The target was a bacterial DUF493 domain-containing protein.

Target sequence: MNIDPFPKPFSCKEKPSIQYPCSWTYKVIGLNENALRQAIKTVTGDRNLLITRSHTSSGGKYCSLNVELVVEDDETRLKFYQHLKNHAAVKVVM

Starting minibinder sequence: SSKKIERILDNLYLAHDYMKRGGGAEGSNFVDKIMKDLGEEKVLDAFIKANGGKALSYTTQLKTILKMIDVSKLSPENKIKYDVVKKLL

Predicted complex (target, then binder):
């Protein structure tokens, strides 16, 4: 009997295995774009970054930035996530 | 609509599954797809309200989205999916 009513997970190339080093993108959302940019720089230090504006909310209340950088392993990737999440300027990290 | 709700529940499951696998939940677009279905500002307002202005963990984001679903209007098939997601989170 099938007990999982959901779609099957993506192939292992898409989900269960990350091949490092790789480019990784965080979506960072907050109320003030300049504060978000400063938070990103504080967390990532001297790393080469690509920061682009994501589509913001229709009402313009939230600012959304995509932050792309090369990460070397799971520990580095998760460290950046945790530091971004804990920064006061950052309301959501995805 | 029942198809929109099914899509939201599928994306909640996939978002949780992606995070659990350790494969980069932060790089997932599943929450983005949910926000398009529910309304981006509506979801973001709920996230901020849920934690007093502090950033939510990814799991708490998914729990907050799940709470936005009106359980009384779910089809039998969507109720099964809802209950599975609720138990996972």
């Amino acid at each position: 009997m099938n007990i999982d009513p959901f779609p099957k997970p993506f192939s292992c190339k898409e989900k269960p295995s990350i091949q490092y080093p790789c480019s990784w993108t965080y979506k960072v959302i907050g109320l003030n774009e300049n504060a978000l940019r400063q938070a990103i720089k504080t967390v990532t230090g001297d790393r080469n970054l690509l920061i682009t504006r994501s589509h913001t909310s229709s009402g313009g209340k939230y600012c959304s930035l995509n932050v792309e950088l090369v990460v070397e392993d799971d520990e580095t990737r998760l460290k950046f996530y945790q530091h971004l999440k804990n920064h006061a300027a950052v309301k959501v990290v995805m | 609509s029942s198809k929109k709700i099914e899509r939201i529940l599928d994306n909640l499951y996939l978002a949780h599954d992606y995070m659990k696998r350790g494969g980069g939940a932060e790089g997932s677009n599943f929450v983005d797809k949910i926000m398009k279905d529910l309304g981006e500002e509506k979801v973001l307002d709920a996230f901020i309200k849920a934690n007093g202005g502090k950033a939510l963990s990814y799991t708490t984001q998914l729990k907050t989205i799940l709470k936005m679903i009106d359980v009384s209007k779910l089809s039998p098939e969507n109720k099964i999916k809802y209950d599975v997601v609720k138990k996972l989170l």

All structures and binding outcomes here were computed, and none was measured.

Following Q61Y, the target was predicted to be bound about as well as by the starting binder, which remained the working design. In helix 4, glutamine had hydrogen-bonded to the backbone of target V93, whereas tyrosine rested against target V92. One contact may have compensated for the other.

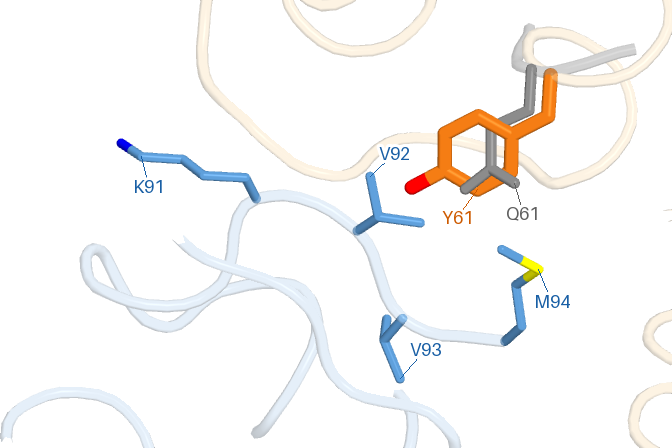
Q61Y near target V92 and V93, with the old side chain gray, the new one orange and target residues blue. The close-ups each come from a single predicted structure, whose polar contacts are dashed; a bond that most other predictions lack is treated as absent in the text.

Swapping in Y13F left an about equally good predicted binder, and the mutation was not kept. Both rings lay against target F6 from helix 1, suggesting that the hydroxyl mattered little. Binder L44 also gained a contact with target V92.

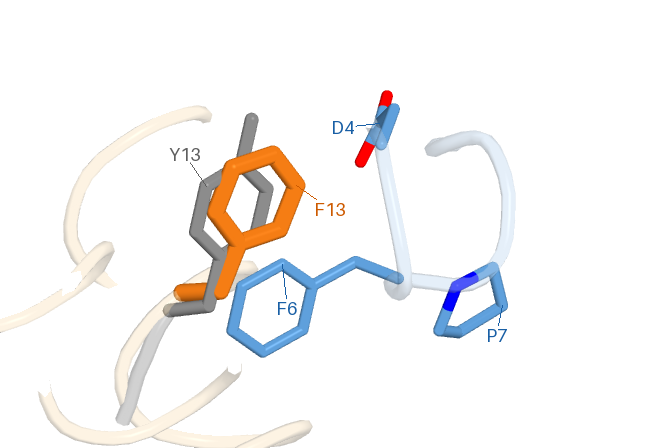
Y13F beside target D4, F6 and P7.

Versus the working design, the Y18M mutant was expected to bind about equally well, so Y18 stayed. Neither side chain at this helix 1 position touched the target consistently in this comparison.

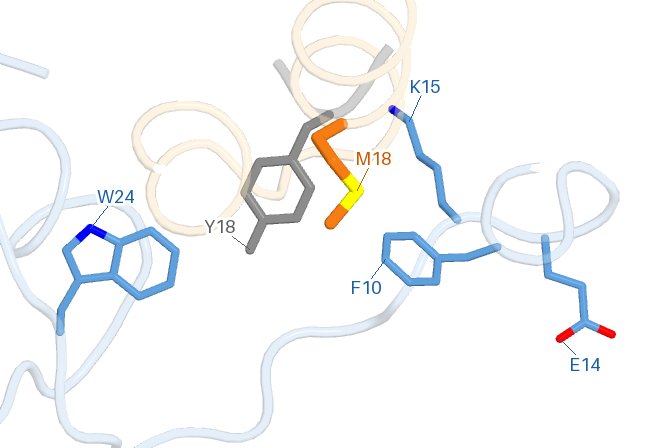
Y18M with target F10, E14, K15 and W24.

Following G22R, predicted binding was about the same, and glycine was retained. This loop residue had only grazed target I18 and R77. Arginine packed against I18 and hydrogen-bonded to the backbone of target P16, but it also brought its positive charge close to R77, which may have cancelled the benefit.

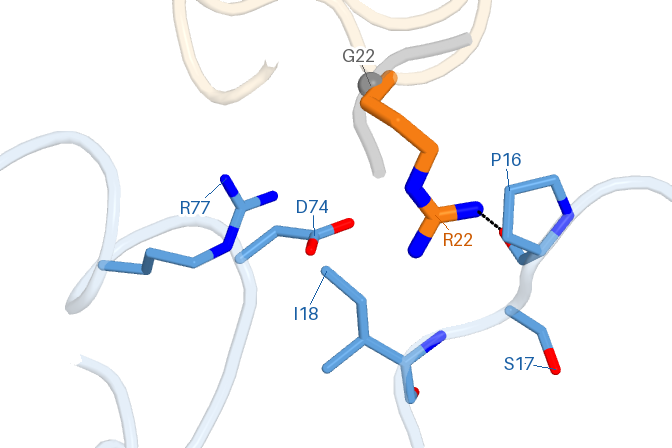
G22R among target P16, I18 and R77.

Swapping in D17R made a stronger predicted binder, which became the working design. The helix 1 aspartate had brushed target P9, and arginine made no lasting target contact, although binder D10 gained packing against target F6. Direct contacts at position 17 did not explain the improvement.

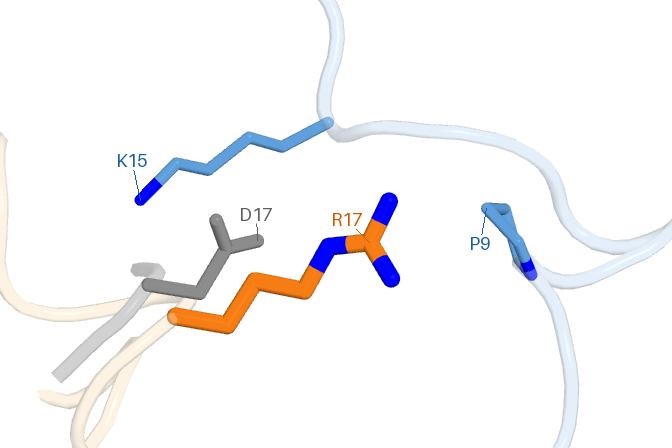
D17R with target P9 and K15.

Versus the new working design, the R17K mutant was computed to be about as good a binder, and R17 stayed. Lysine only skimmed target K15, and binder D10 lost its packing on target F6. The earlier gain therefore probably came from replacing an acidic residue with a basic one, rather than from that contact or from arginine's particular shape.

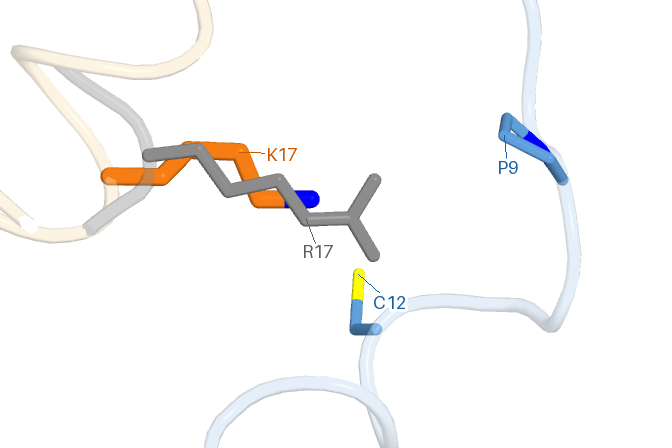
R17K with target P9 and C12.

Following D45F, the target was predicted to be bound far worse, and the mutation was discarded. From helix 3, aspartate had formed a salt bridge with target K61 and hydrogen bonds with target Y62. A phenyl ring offered neither the charge nor the polar atoms for these, a plausible cause, but the mutant could not be placed reliably on the target, so its contacts were unknown.

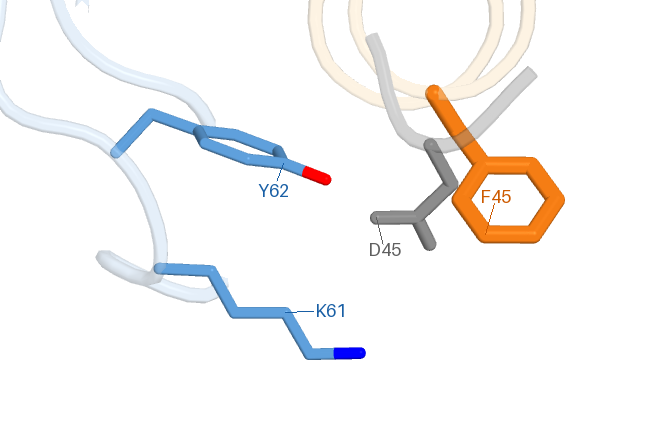
D45F beside target K61 and Y62.

Swapping in R21M left predicted binding about level, so R21 remained. This helix 1 position exchanged packing on target K15 for packing on target I18. Elsewhere, binder Y13 and L44 gained contacts with target F10 and V92 respectively, while binder D10 and Y18 lost theirs with target F6 and F10. The trade seemed even.

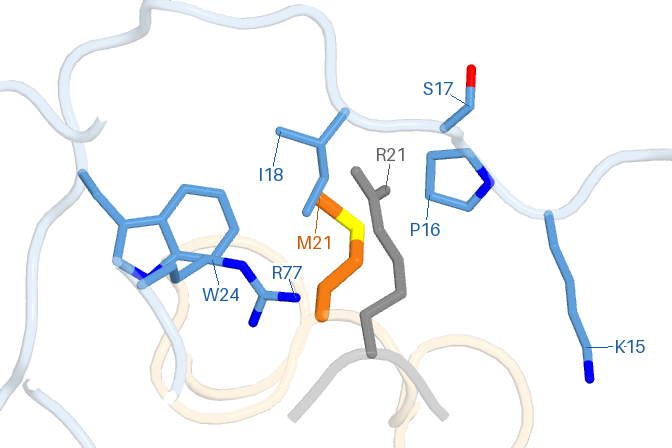
R21M near target K15, P16 and I18.

Versus the working design, the G24W mutant was the weaker predicted binder and was dropped. The loop glycine had lightly touched the target's W24. Despite its size, the new tryptophan merely grazed target R77, and binder D10 lost its packing against target F6.

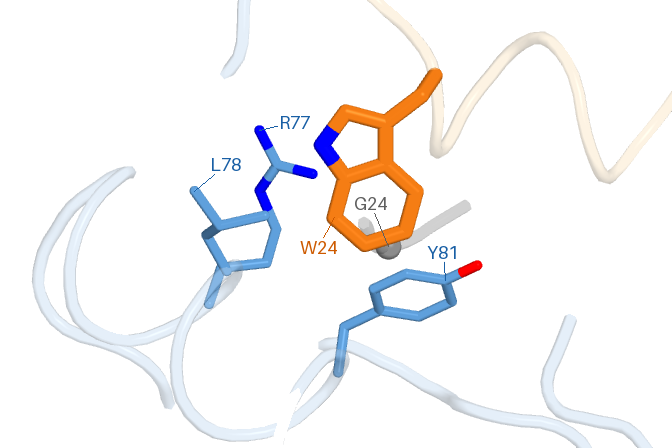
G24W near target R77, L78 and Y81, with the old binder overlaid on the new pose.

Following G24L, modelled binding was also worse, and glycine stayed. Leucine did pack against target Y81, while binder D10 again lost its packing on target F6. Since both replacements fared worse, the loop may have needed glycine's small size or backbone freedom.

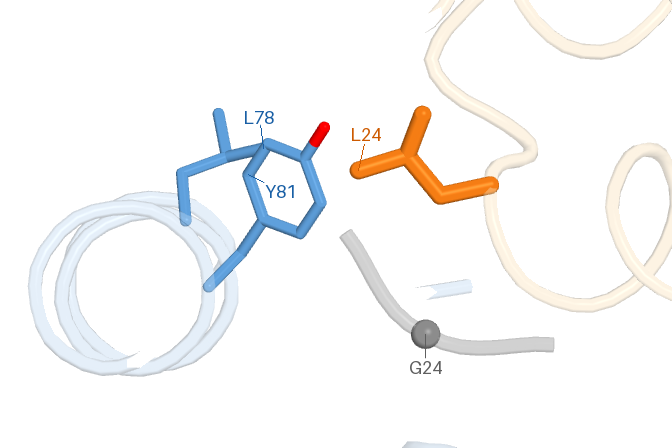
G24L near target L78 and Y81, with the old binder overlaid on the new pose.

Swapping in D45A gave a weaker predicted binder, which was set aside. The salt bridge to target K61 and the hydrogen bonds to target Y62 disappeared, leaving only a faint contact with Y62. Binder E41 and Y18 also lost packing on target K61 and F10 respectively. Because even a small replacement hurt, aspartate's polar contacts probably mattered in themselves, and phenylalanine's bulk may have added a further cost.

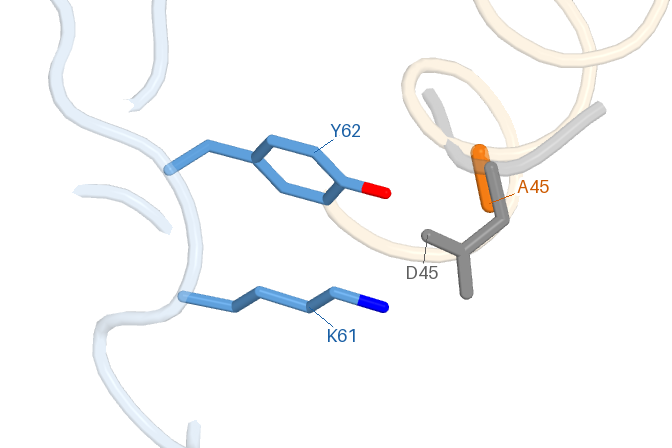
D45A beside target K61 and Y62.

Versus the working design, the K81A mutant was expected to bind about as well, and it was not adopted. The helix 5 lysine had lain against target P5 and F6, whereas alanine had no consistent partner. Binder D10 and Y18 also lost packing on target F6 and F10, so these contacts appeared dispensable.

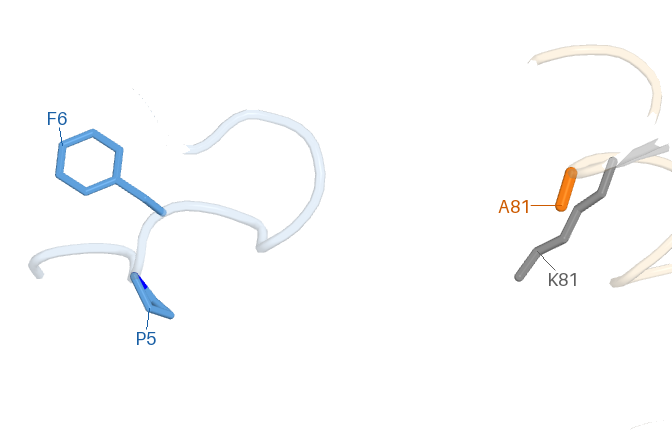
K81A beside target P5 and F6.

Following L56P, the target was predicted to be bound better, and the mutation joined D17R in the working design. In this loop, leucine had brushed target K85 and K91. Proline touched these and target Y81 just as lightly, while binder Y18 lost packing on target F10. The contacts did not account for the gain, though proline's ring may have held the loop in a suitable shape.

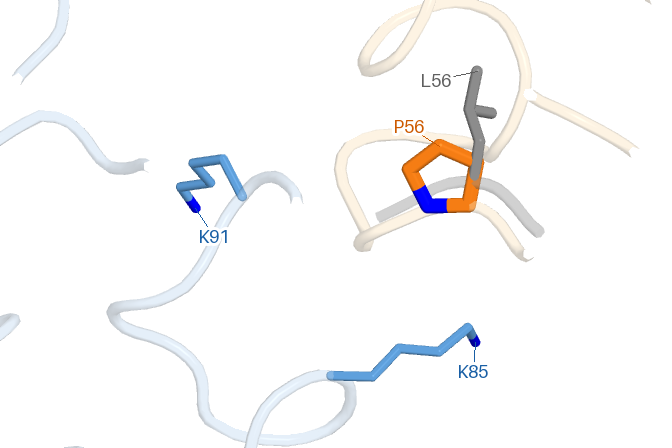
L56P near target K85 and K91.

Swapping in G27F produced a stronger predicted binder and was carried forward too. Glycine in helix 2 had made no stable target contact, but phenylalanine packed against target M94. Binder S28 gained a contact with target K27, and binder L14 lost one with target F10. Covering the nonpolar methionine with an aromatic ring probably helped, and replacing a flexible glycine may also have steadied the helix.

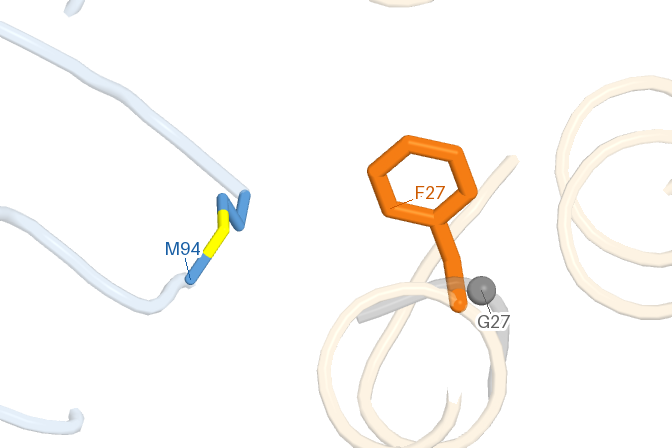
G27F beside target M94.

Versus the updated working design, the E40H mutant was predicted to be a far weaker binder and was rejected. The helix 3 glutamate had both hydrogen-bonded to and packed against target T56. Histidine held no lasting contact, and the binder shifted on the target, suggesting that the ring fitted poorly here.

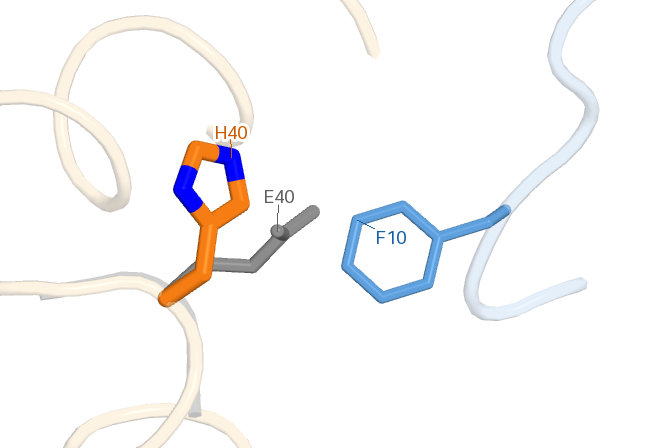
E40H with target F10, with the old binder overlaid on the new pose.

Following S57F, computed binding was about unchanged, and serine stayed. This loop residue went from skimming target Y81 and K85 to packing against both, but the added contact brought no evident advantage.

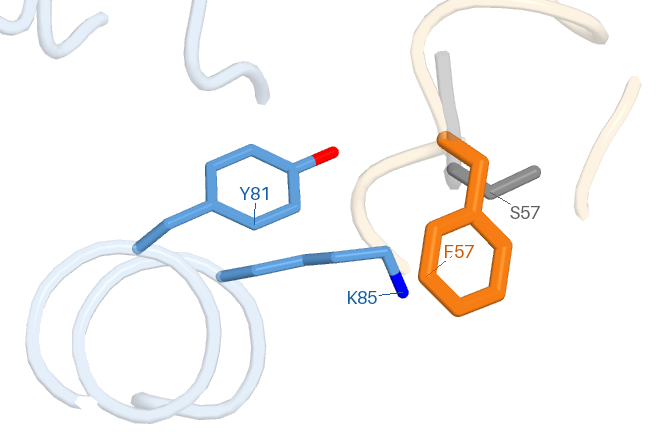
S57F beside target Y81 and K85.

Swapping in D10W left an about equally good predicted binder, and D10 was retained. In helix 1, light contacts with target P7 and F6 gave way to packing against target F10. Pairing aromatic rings here apparently added little.

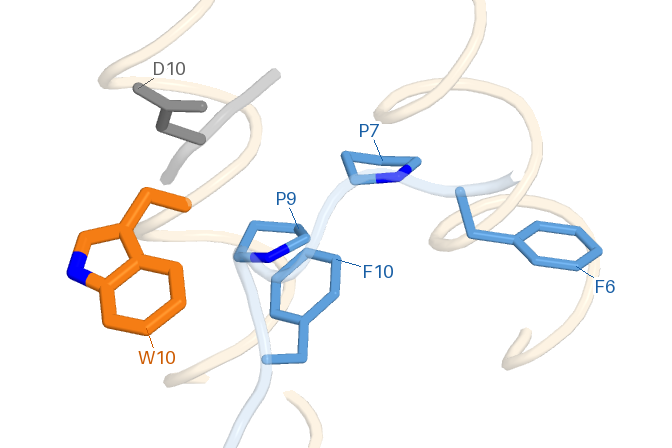
D10W among target F6, P7, P9 and F10.

Versus the working design, the E40T mutant was modelled as about an equal binder, so E40 stayed. Threonine kept the packing on target T56 but not the hydrogen bond. Binder D32 gained a hydrogen bond to T56, and binder R21 lost its contact with target P16. Set beside E40H, this suggested that staying against T56 mattered more than carrying a negative charge.

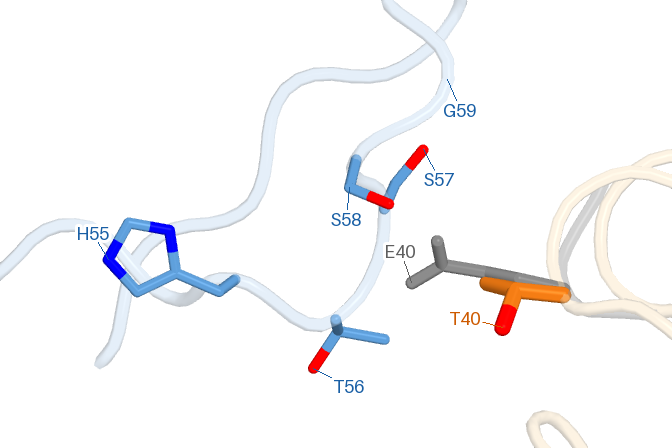
E40T near target H55, T56 and S57.

Following Q61M, the target was predicted to be bound about as well as before, and glutamine remained. Methionine gave up the hydrogen bond to the backbone of target V93 and packed against target V92 and M94, while binder M35 lost its contact with M94. As with tyrosine, nonpolar contact seemed to stand in for the hydrogen bond without bettering it.

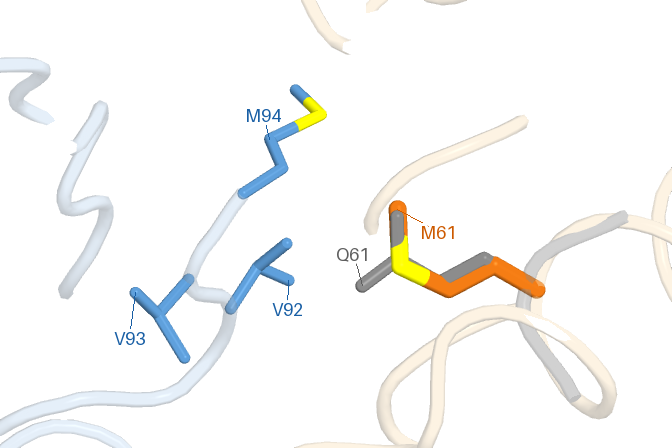
Q61M beside target V92, V93 and M94.

The best design overall carried D17R, L56P and G27F. It was predicted to bind far better than the starting binder, and its interface was modelled with confidence.

Final sequence: SSKKIERILDNLYLAHRYMKRGGGAEFSNFVDKIMKDLGEEKVLDAFIKANGGKAPSYTTQLKTILKMIDVSKLSPENKIKYDVVKKLL

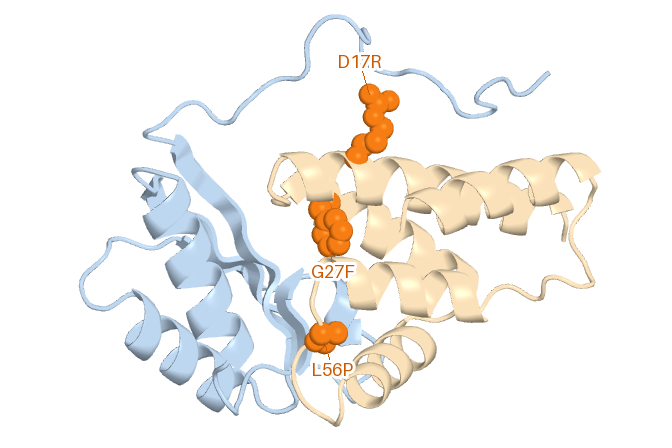
The whole final complex, with the target pale blue, the binder pale orange and the side chains that differ from the start as orange spheres.

The predictions favored a binder that covered the nonpolar residues of the target's strands. Binder F27, S28, V31, M35 and Y58 gathered around target M94, while F47 met target V92, L44 met target I29 and Y62, and I48 met target Y62 and K91. Of these positions only 27 was varied, and there an aromatic ring was preferred to glycine. A second patch placed binder Y13, I80, K81, V84 and V85 around target P5 and F6, and it tolerated phenylalanine at 13 or alanine at 81.

Among the polar contacts, the predictions favored aspartate at binder position 45, facing target K61 and Y62, and a residue at 40 that stayed against target T56, either glutamate or threonine. Binder position 61 accepted either hydrogen bonding or packing. Where direct contact was slight, they preferred a basic residue at 17, proline at 56 and glycine at 24.

The choices to avoid were phenylalanine or alanine at 45, histidine at 40, and bulky nonpolar residues at 24. Larger side chains at binder positions 10, 22 and 57 added contacts without improving predicted binding.